# Binding a charged face of a DUF2188 protein

A surface crowded with charged and polar side chains is a hard place to bind. Water already serves those groups well, so a binder must replace the hydrogen bonds it displaces and fit a patchwork of opposite charges. Our target, a DUF2188 domain-containing protein from Sphingomonadaceae, presents such a surface across its strands and adjoining loops.

Target sequence: MDKFTLHKDAKTEKWRLEKEGSDRAVKLFDKKADATKGGALADAIGKGGGSVRIRKVDNTIQEERTIRPAKDPRKSKG

The starting binder is a nanobody: EVQLVESGGGLVQPGGSLRLSCAASGRTSSIRLMGWFRQAPGKGRELVASIIIGSGSPYYPDSVEGRFTISRDNAKRMVYLQMNSLRAEDTAVYYCAAEGFSGTGPFPDYWGQGTQVTVSS

The two are predicted to dock like this:
Amino acid sequence: MDKFTLHKDAKTEKWRLEKEGSDRAVKLFDKKADATKGGALADAIGKGGGSVRIRKVDNTIQEERTIRPAKDPRKSKG
Amino acid sequence: EVQLVESGGGLVQPGGSLRLSCAASGRTSSIRLMGWFRQAPGKGRELVASIIIGSGSPYYPDSVEGRFTISRDNAKRMVYLQMNSLRAEDTAVYYCAAEGFSGTGPFPDYWGQGTQVTVSS
């Protein structure tokens, strides 16, 4: 399962979503709420899903949110 | 499986400076966050600085903002705390701490033994 972290970047003051092991941001959000509301994390990390470690402003863990792979399975009759 | 060893503590006068170091060993590739906590006698541990290992983004509470600087050297597996303009209320045991893959709580998984910092006038 791919792992991600969402934390406040002190230099840009934006909320940075990054994949574990990558040096590039997946997405930057102006506000934490923009990242955590609705399906914003699912949209950003894509249909493969993953686990997002959401951090507080102090960088400690607030919660870990699991995003399942795409949620529209096809049925044989539809 | 991660060991943390602090160094650099000591006795210093108010207004003075100290630099704490934390050497990490073992399975350090799993570390996501490192930080410094302190504990004064009769009090709980409090966060004084944290750093995201990937981005290098730091955090400081108001009580140390502008006086303390956390930094990392990922190649040497070191984290540092530069403490300037020290005050008597900074007297505490300082602990290096690290969070790995399985961190789920408000406190990190791995802790050092602590190093005493004493600021006396």

All structures and binding outcomes here come from computation, and none has been measured. Residues are numbered sequentially along each chain, without an antibody numbering scheme.

At the start, the binder's CDR1 loop reaches target E20 and N59, CDR2 lies along target H7 to A10 and R55 to N59, and CDR3 meets target K3, R53, R55 and I61. Each step makes one or more substitutions in the template, meaning the best design so far.

## CDR2 and the target's strands

Step 1 changes I to M at position 52 in CDR2, where the isoleucine packs against target H7, R55 and N59. After this substitution, the binder is predicted to hold the target more loosely than the template does. The model finds no reliable placement for it. Methionine is unbranched and more flexible, and may fill this space less well in these surroundings. The template stands.

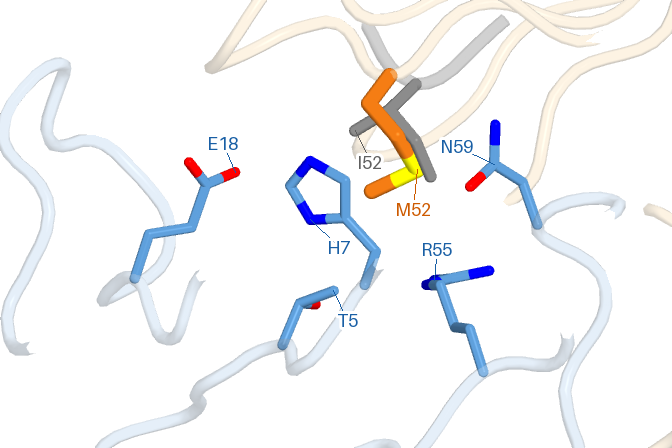
I to M at position 52 near target H7, R55 and N59, with the old side chain gray, the new one orange and target residues blue. Here and below, any dashes link polar atoms that lie close in one sampled model; the discussion ignores those that don't recur across predictions.

Step 2 combines I to M at position 52, Y to M at position 59 and G to V at position 100. Besides the isoleucine's contacts, Y59 rests on target V57 and D58, and the backbone of G100 hydrogen-bonds to target R53. Against the target, this form is predicted to perform better than the template, and it replaces it.

The binder shifts. M52 adds target T5 to the old contacts, M59 keeps D58, and V100 only grazes R53. Binder R32 gives up its salt bridge with target E20 for contacts with F4, T5 and R53, while binder L33 leaves target N59. Since M52 alone is unfavorable, its value appears to depend on its companions.

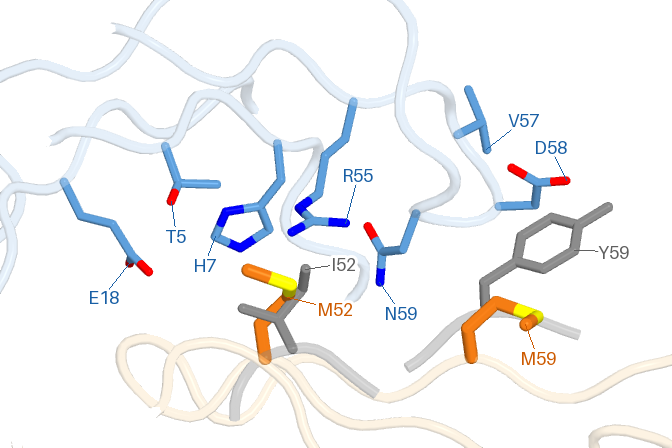
I to M at position 52 and Y to M at position 59, with target T5, H7, R55, V57, D58 and N59.

## Around the target's arginines

Step 3 changes G to H at position 103 in CDR3, whose backbone hydrogen-bonds to target R53. Applied to the template, this strongly disfavors predicted binding. No dependable complex emerges, and the glycine stays. A ring may crowd the approach to R53, or the loop may need a backbone shape that glycine adopts easily.

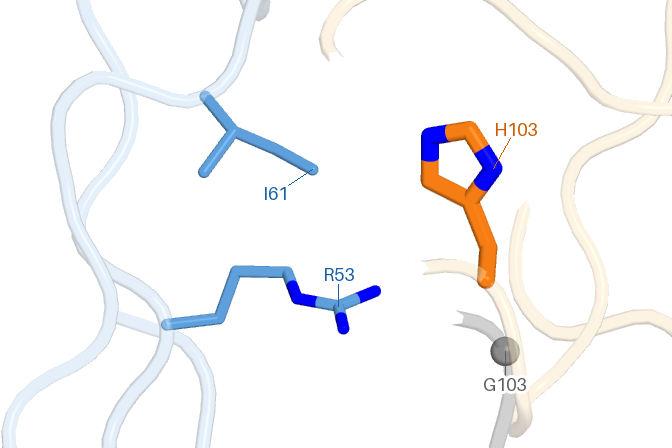
G to H at position 103, beside target R53 and I61.

Step 4 makes three substitutions: R to L at position 32, G to R at position 54 and T to L at position 104. Binder R32 hydrogen-bonds to target T5 and the F4 backbone, and packs on R53 despite the like charges of R53 and R55. G54 skims target R16, E18 and D23, and T104 skims R53. When these are introduced, predicted binding holds about steady, so the template is kept.

L32 packs on target T5 and R53, R54 lies against E18 and forms a salt bridge with D23, and L104 has no lasting contact. Binder S57 gains a hydrogen bond to the target's K8 backbone, and the backbones of V100 and F101 bond to R53. These gains may simply offset the hydrogen bonds lost at position 32.

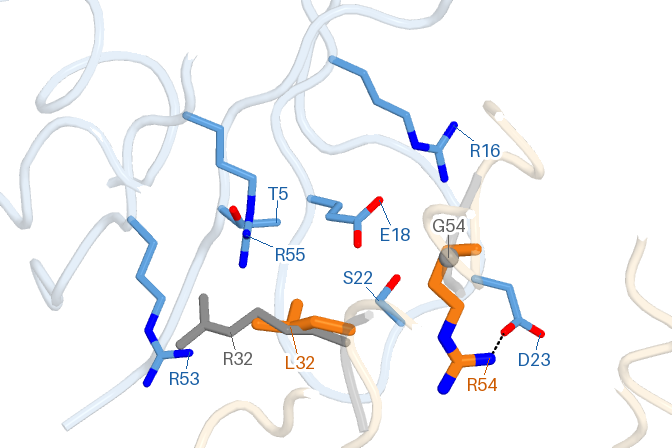
R to L at position 32 and G to R at position 54, among target T5, E18, D23, R53 and R55.

## The CDR2 and CDR3 faces

Step 5 pairs S to D at position 55 with S to G at position 102. S55 hydrogen-bonds to target H7 and touches R16, while S102 brushes K3. Should these be adopted, the target is expected to be held far more weakly, so both serines stay. The model cannot settle on an arrangement. Aspartate might disturb the bond to H7, and glycine might loosen CDR3, but the two effects cannot be separated.

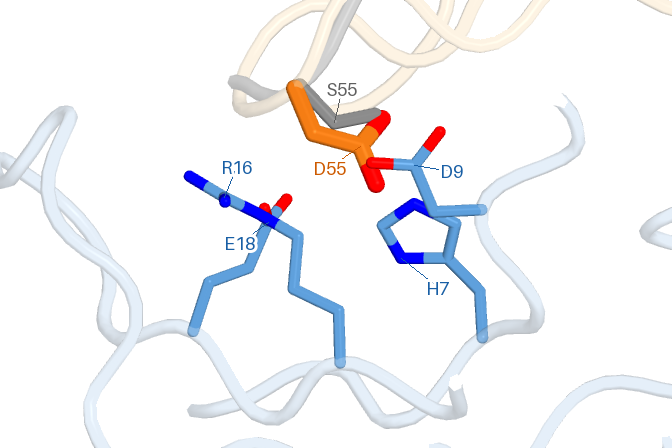
S to D at position 55, laid onto the template's pose near target H7, D9, R16 and E18.

Step 6 changes F to R at position 101, where the ring packs against target K3 and E20. Owing to this substitution, the modelled complex weakens sharply and has no trustworthy geometry. Lysine and glutamate have hydrocarbon stems on which a ring can rest. Arginine probably replaces that packing poorly and brings positive charge toward K3. F101 remains.

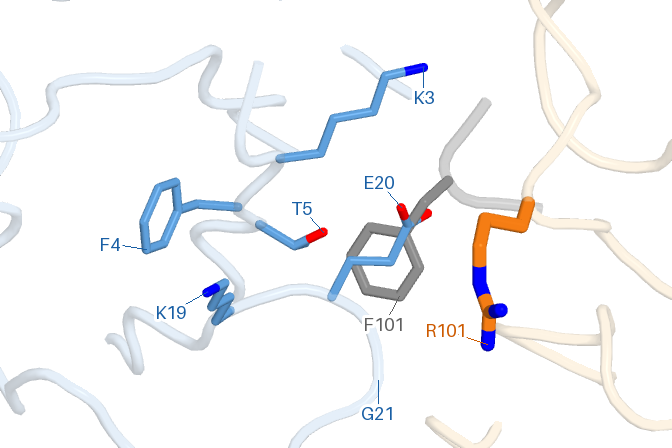
F to R at position 101, with target K3, F4, T5, K19 and E20.

Step 7 changes M to T at position 52, which now packs against target T5, H7, R55 and N59. After this substitution, the binder is predicted to hold on far more loosely than the template, and its placement is uncertain. Threonine is probably too short and polar to span these residues, so M52 stays.

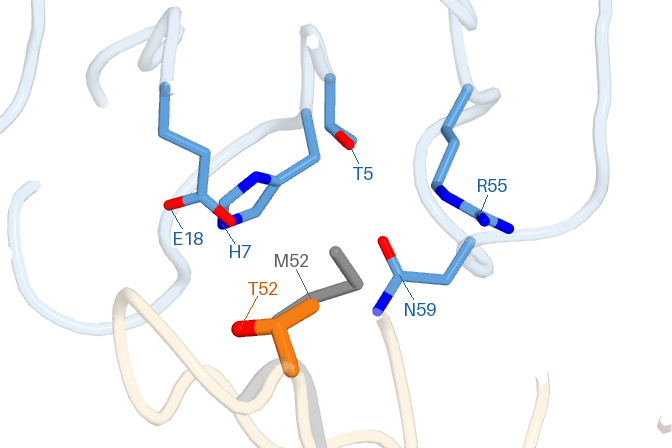
M to T at position 52, laid onto the template's pose beside target T5, H7, R55 and N59.

Step 8 changes F to P at position 101, again replacing the ring that rests on target K3 and E20. This form is predicted to perform far worse than the template, with no convincing docked structure, and is dropped. Proline adds no charge, so the lost ring is a plausible cause shared with step 6, though proline also constrains the backbone.

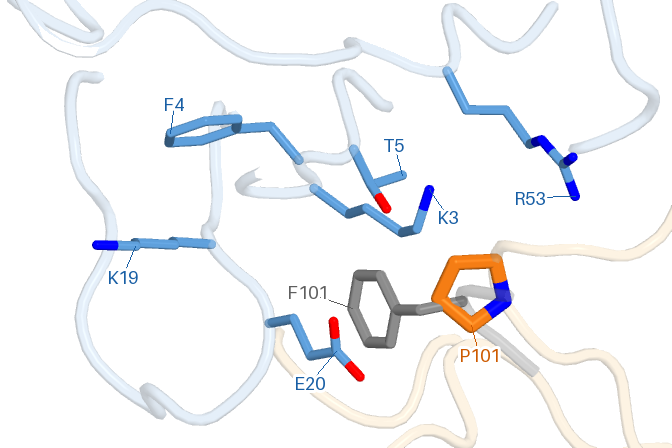
F to P at position 101, laid onto the template's pose near target K3, E20 and R53.

Step 9 changes G to D at position 54, in light contact with target R16, E18 and D23. Applied to the template, it greatly disfavors predicted binding and leaves the complex poorly defined, so it is discarded. Repulsion from E18 and D23 is the likely reason. Size is a weaker explanation, since the larger arginine is accommodated in step 4.

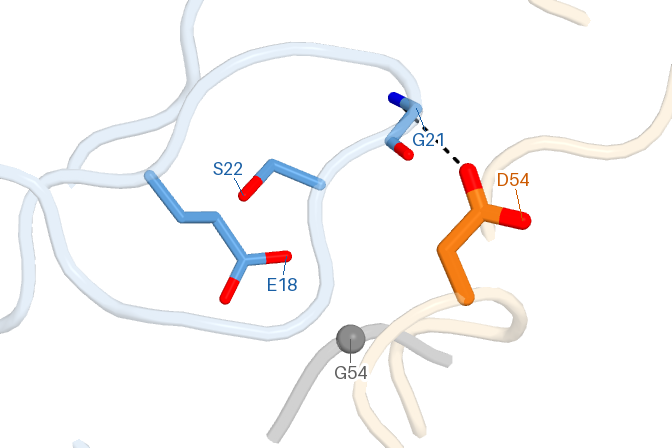
G to D at position 54, next to target E18, G21 and S22.

Step 10 changes G to R at position 56, which just reaches target K11. When it is introduced, predicted binding declines steeply, and no reliable structure results. The arginine may repel K11, or the turn may need glycine's flexibility. The template is unchanged.

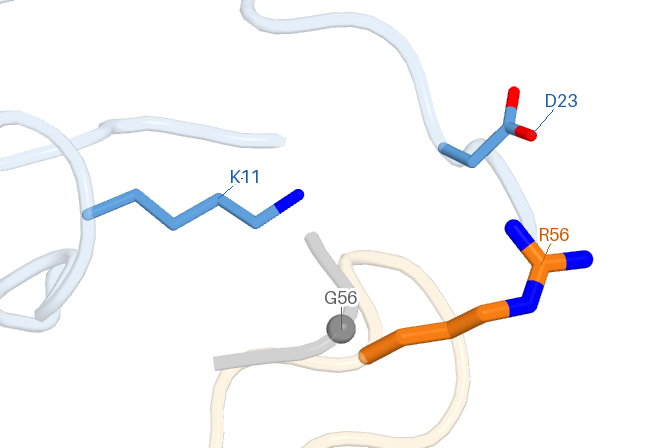
G to R at position 56, with target K11 and D23.

## CDR1 and its neighboring loops

Step 11 combines R to Q at position 32, M to Y at position 52 and S to R at position 57. R32 and M52 both contact target T5 and its surroundings, while S57 touches target D9 and hydrogen-bonds to the A10 backbone. Should these be adopted, the target is expected to be held much more weakly, so none is kept. The model offers no secure fit. Bulkier residues at 52 and 57 could crowd the interface, but no single substitution can be blamed.

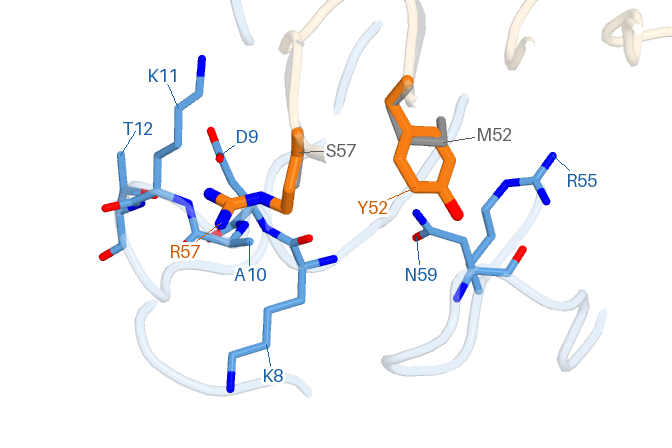
M to Y at position 52 and S to R at position 57, laid onto the template's pose near target D9, A10, R55 and N59.

Step 12 pairs R to M at position 32 with G to N at position 54. The arginine bonds to target F4 and T5 close to R53 and R55, and the glycine lies lightly against R16, E18 and D23. Owing to this pair, the modelled complex strengthens, and the variant becomes the template.

M32 packs on target T5 and R53, and N54 hydrogen-bonds to E18 and the S22 backbone. Binder S30 gains a hydrogen bond to target E20, and F101 reaches T5. A neutral amide plausibly suits the acidic patch because it can donate hydrogen bonds without aspartate's repulsion. Step 4 also removes the charge at 32, without a net gain, so neither substitution can take sole credit.

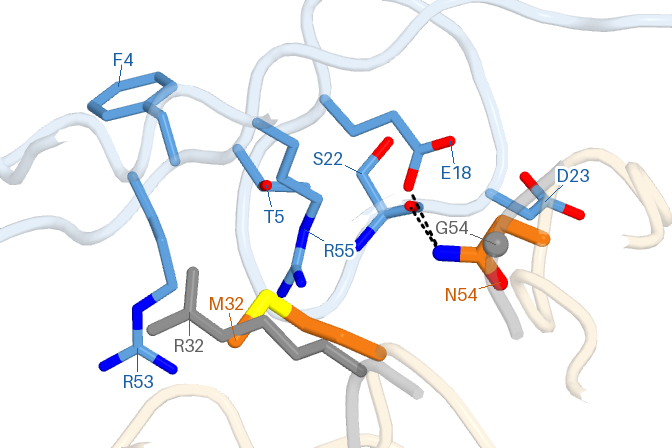
R to M at position 32 and G to N at position 54, with target T5, E18, S22, R53 and R55.

Step 13 changes L to N at position 33, S to E at position 57 and F to V at position 101. L33 grazes target R55, S57 meets D9 and A10, and F101 now covers K3, F4, T5, K19 and E20. After these substitutions, the predicted hold is far looser than the template's, with no clear binding geometry, and they are set aside. Losing the ring or placing glutamate beside target D9 could each contribute.

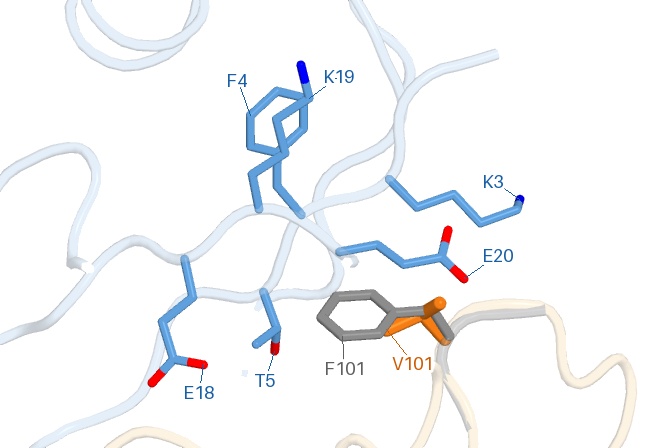
F to V at position 101, laid onto the template's pose among target K3, F4, T5, K19 and E20.

## Contacts along the target's sheet

Step 14 changes E to Q at position 99, whose carboxylate forms salt bridges with target R53 and R55. This form is predicted to perform far worse than the template, so E99 stays. Q99 manages only a hydrogen bond to R55. Binder S30 also loses its bond to target E20, and binder R72 comes near the like charge of target K11. Glutamine has nearly the shape of glutamate, which points to the negative charge as the important feature.

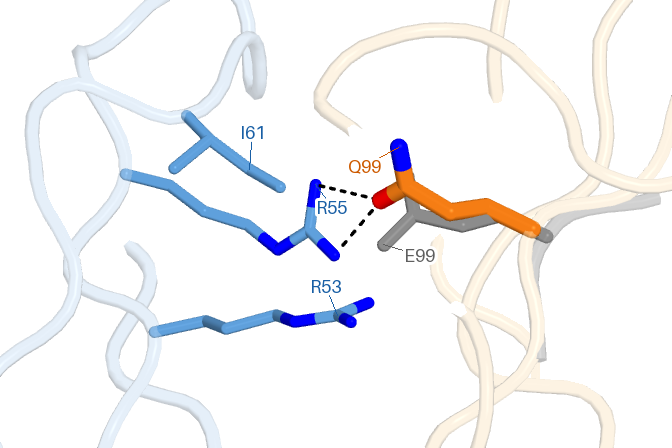
E to Q at position 99, facing target R53, R55 and I61.

Step 15 combines L to G at position 33, S to R at position 55 and F to L at position 101. L33 grazes target R55, S55 bonds to H7 and K11 and touches R16, and F101 spans the patch from K3 to E20. Applied to the template, the set strongly disfavors predicted binding and is rejected. The binder cannot be placed with confidence. Arginine near target K11 and R16 may be repelled, and leucine lacks the flat ring, but their shares are unknown.

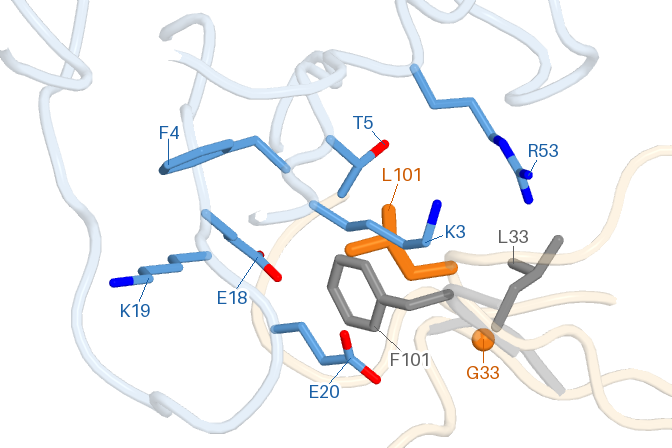
F to L at position 101 and L to G at position 33, laid onto the template's pose near target K3, T5, E20 and R53.

Step 16 changes M to P at position 32, where methionine packs against target T5 and R53. When proline is introduced, predicted binding improves greatly, and this variant becomes the template.

P32 only brushes target T5, E18 and R55, so its own contacts do not explain the gain. Binder S29 forms a backbone-to-backbone hydrogen bond with target G21, and the F101 backbone bonds to R53, while the S30 bond to E20 and the F101 contact with K19 disappear. Proline may hold CDR1 in a shape that suits the target.

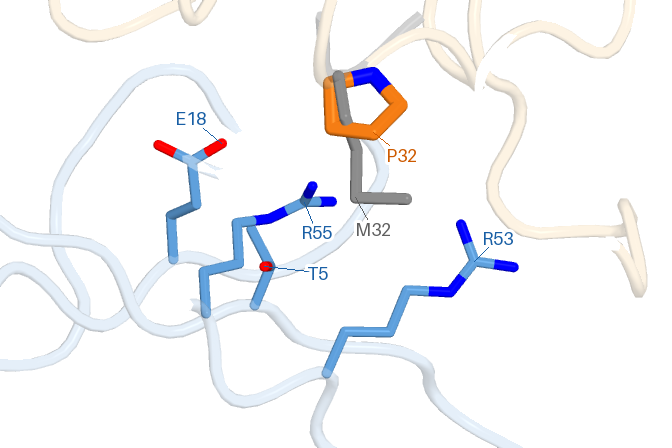
M to P at position 32, with target T5, E18, R53 and R55.

## The whole interface

The design from step 16 is the best overall. It carries P32, M52, N54, M59 and V100, has a confidently modelled interface, and is predicted to bind far better than the starting nanobody.

Its sequence: EVQLVESGGGLVQPGGSLRLSCAASGRTSSIPLMGWFRQAPGKGRELVASIMINSGSPMYPDSVEGRFTISRDNAKRMVYLQMNSLRAEDTAVYYCAAEVFSGTGPFPDYWGQGTQVTVSS

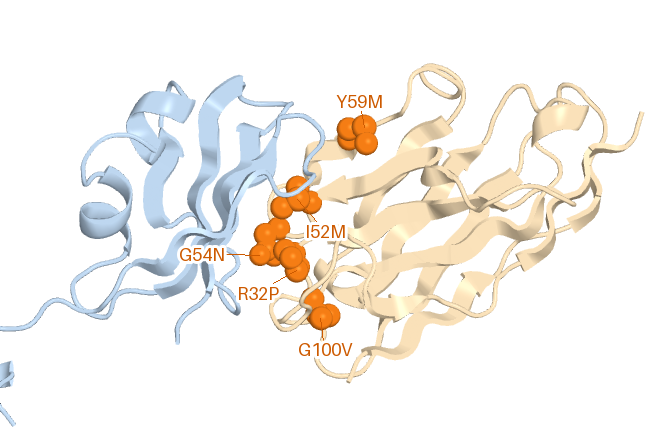
The final complex, with the target pale blue, the binder pale orange and side chains that differ from the start as orange spheres.

The predictions favor a binder that meets target R53 and R55 with a negative charge at position 99, supported by backbone hydrogen bonds to R53 from positions 100, 101 and 103. They favor phenylalanine at 101, lying over target K3, F4, T5 and E20, and a long nonpolar side chain at 52 against H7, R55 and N59. Methionine there is favored only in the design that also brings M59 and V100.

Along CDR2, the favored designs use small, neutral hydrogen-bonding residues: asparagine at 54 by target E18 and S22, and serines at 55 and 57 by H7 and A10. In CDR1 they favor proline at 32, probably for loop shape.

The predictions argue against neutralizing E99, removing the ring at 101, shortening M52 to threonine, placing an acid at 54, or putting bulky side chains in place of G56 and G103.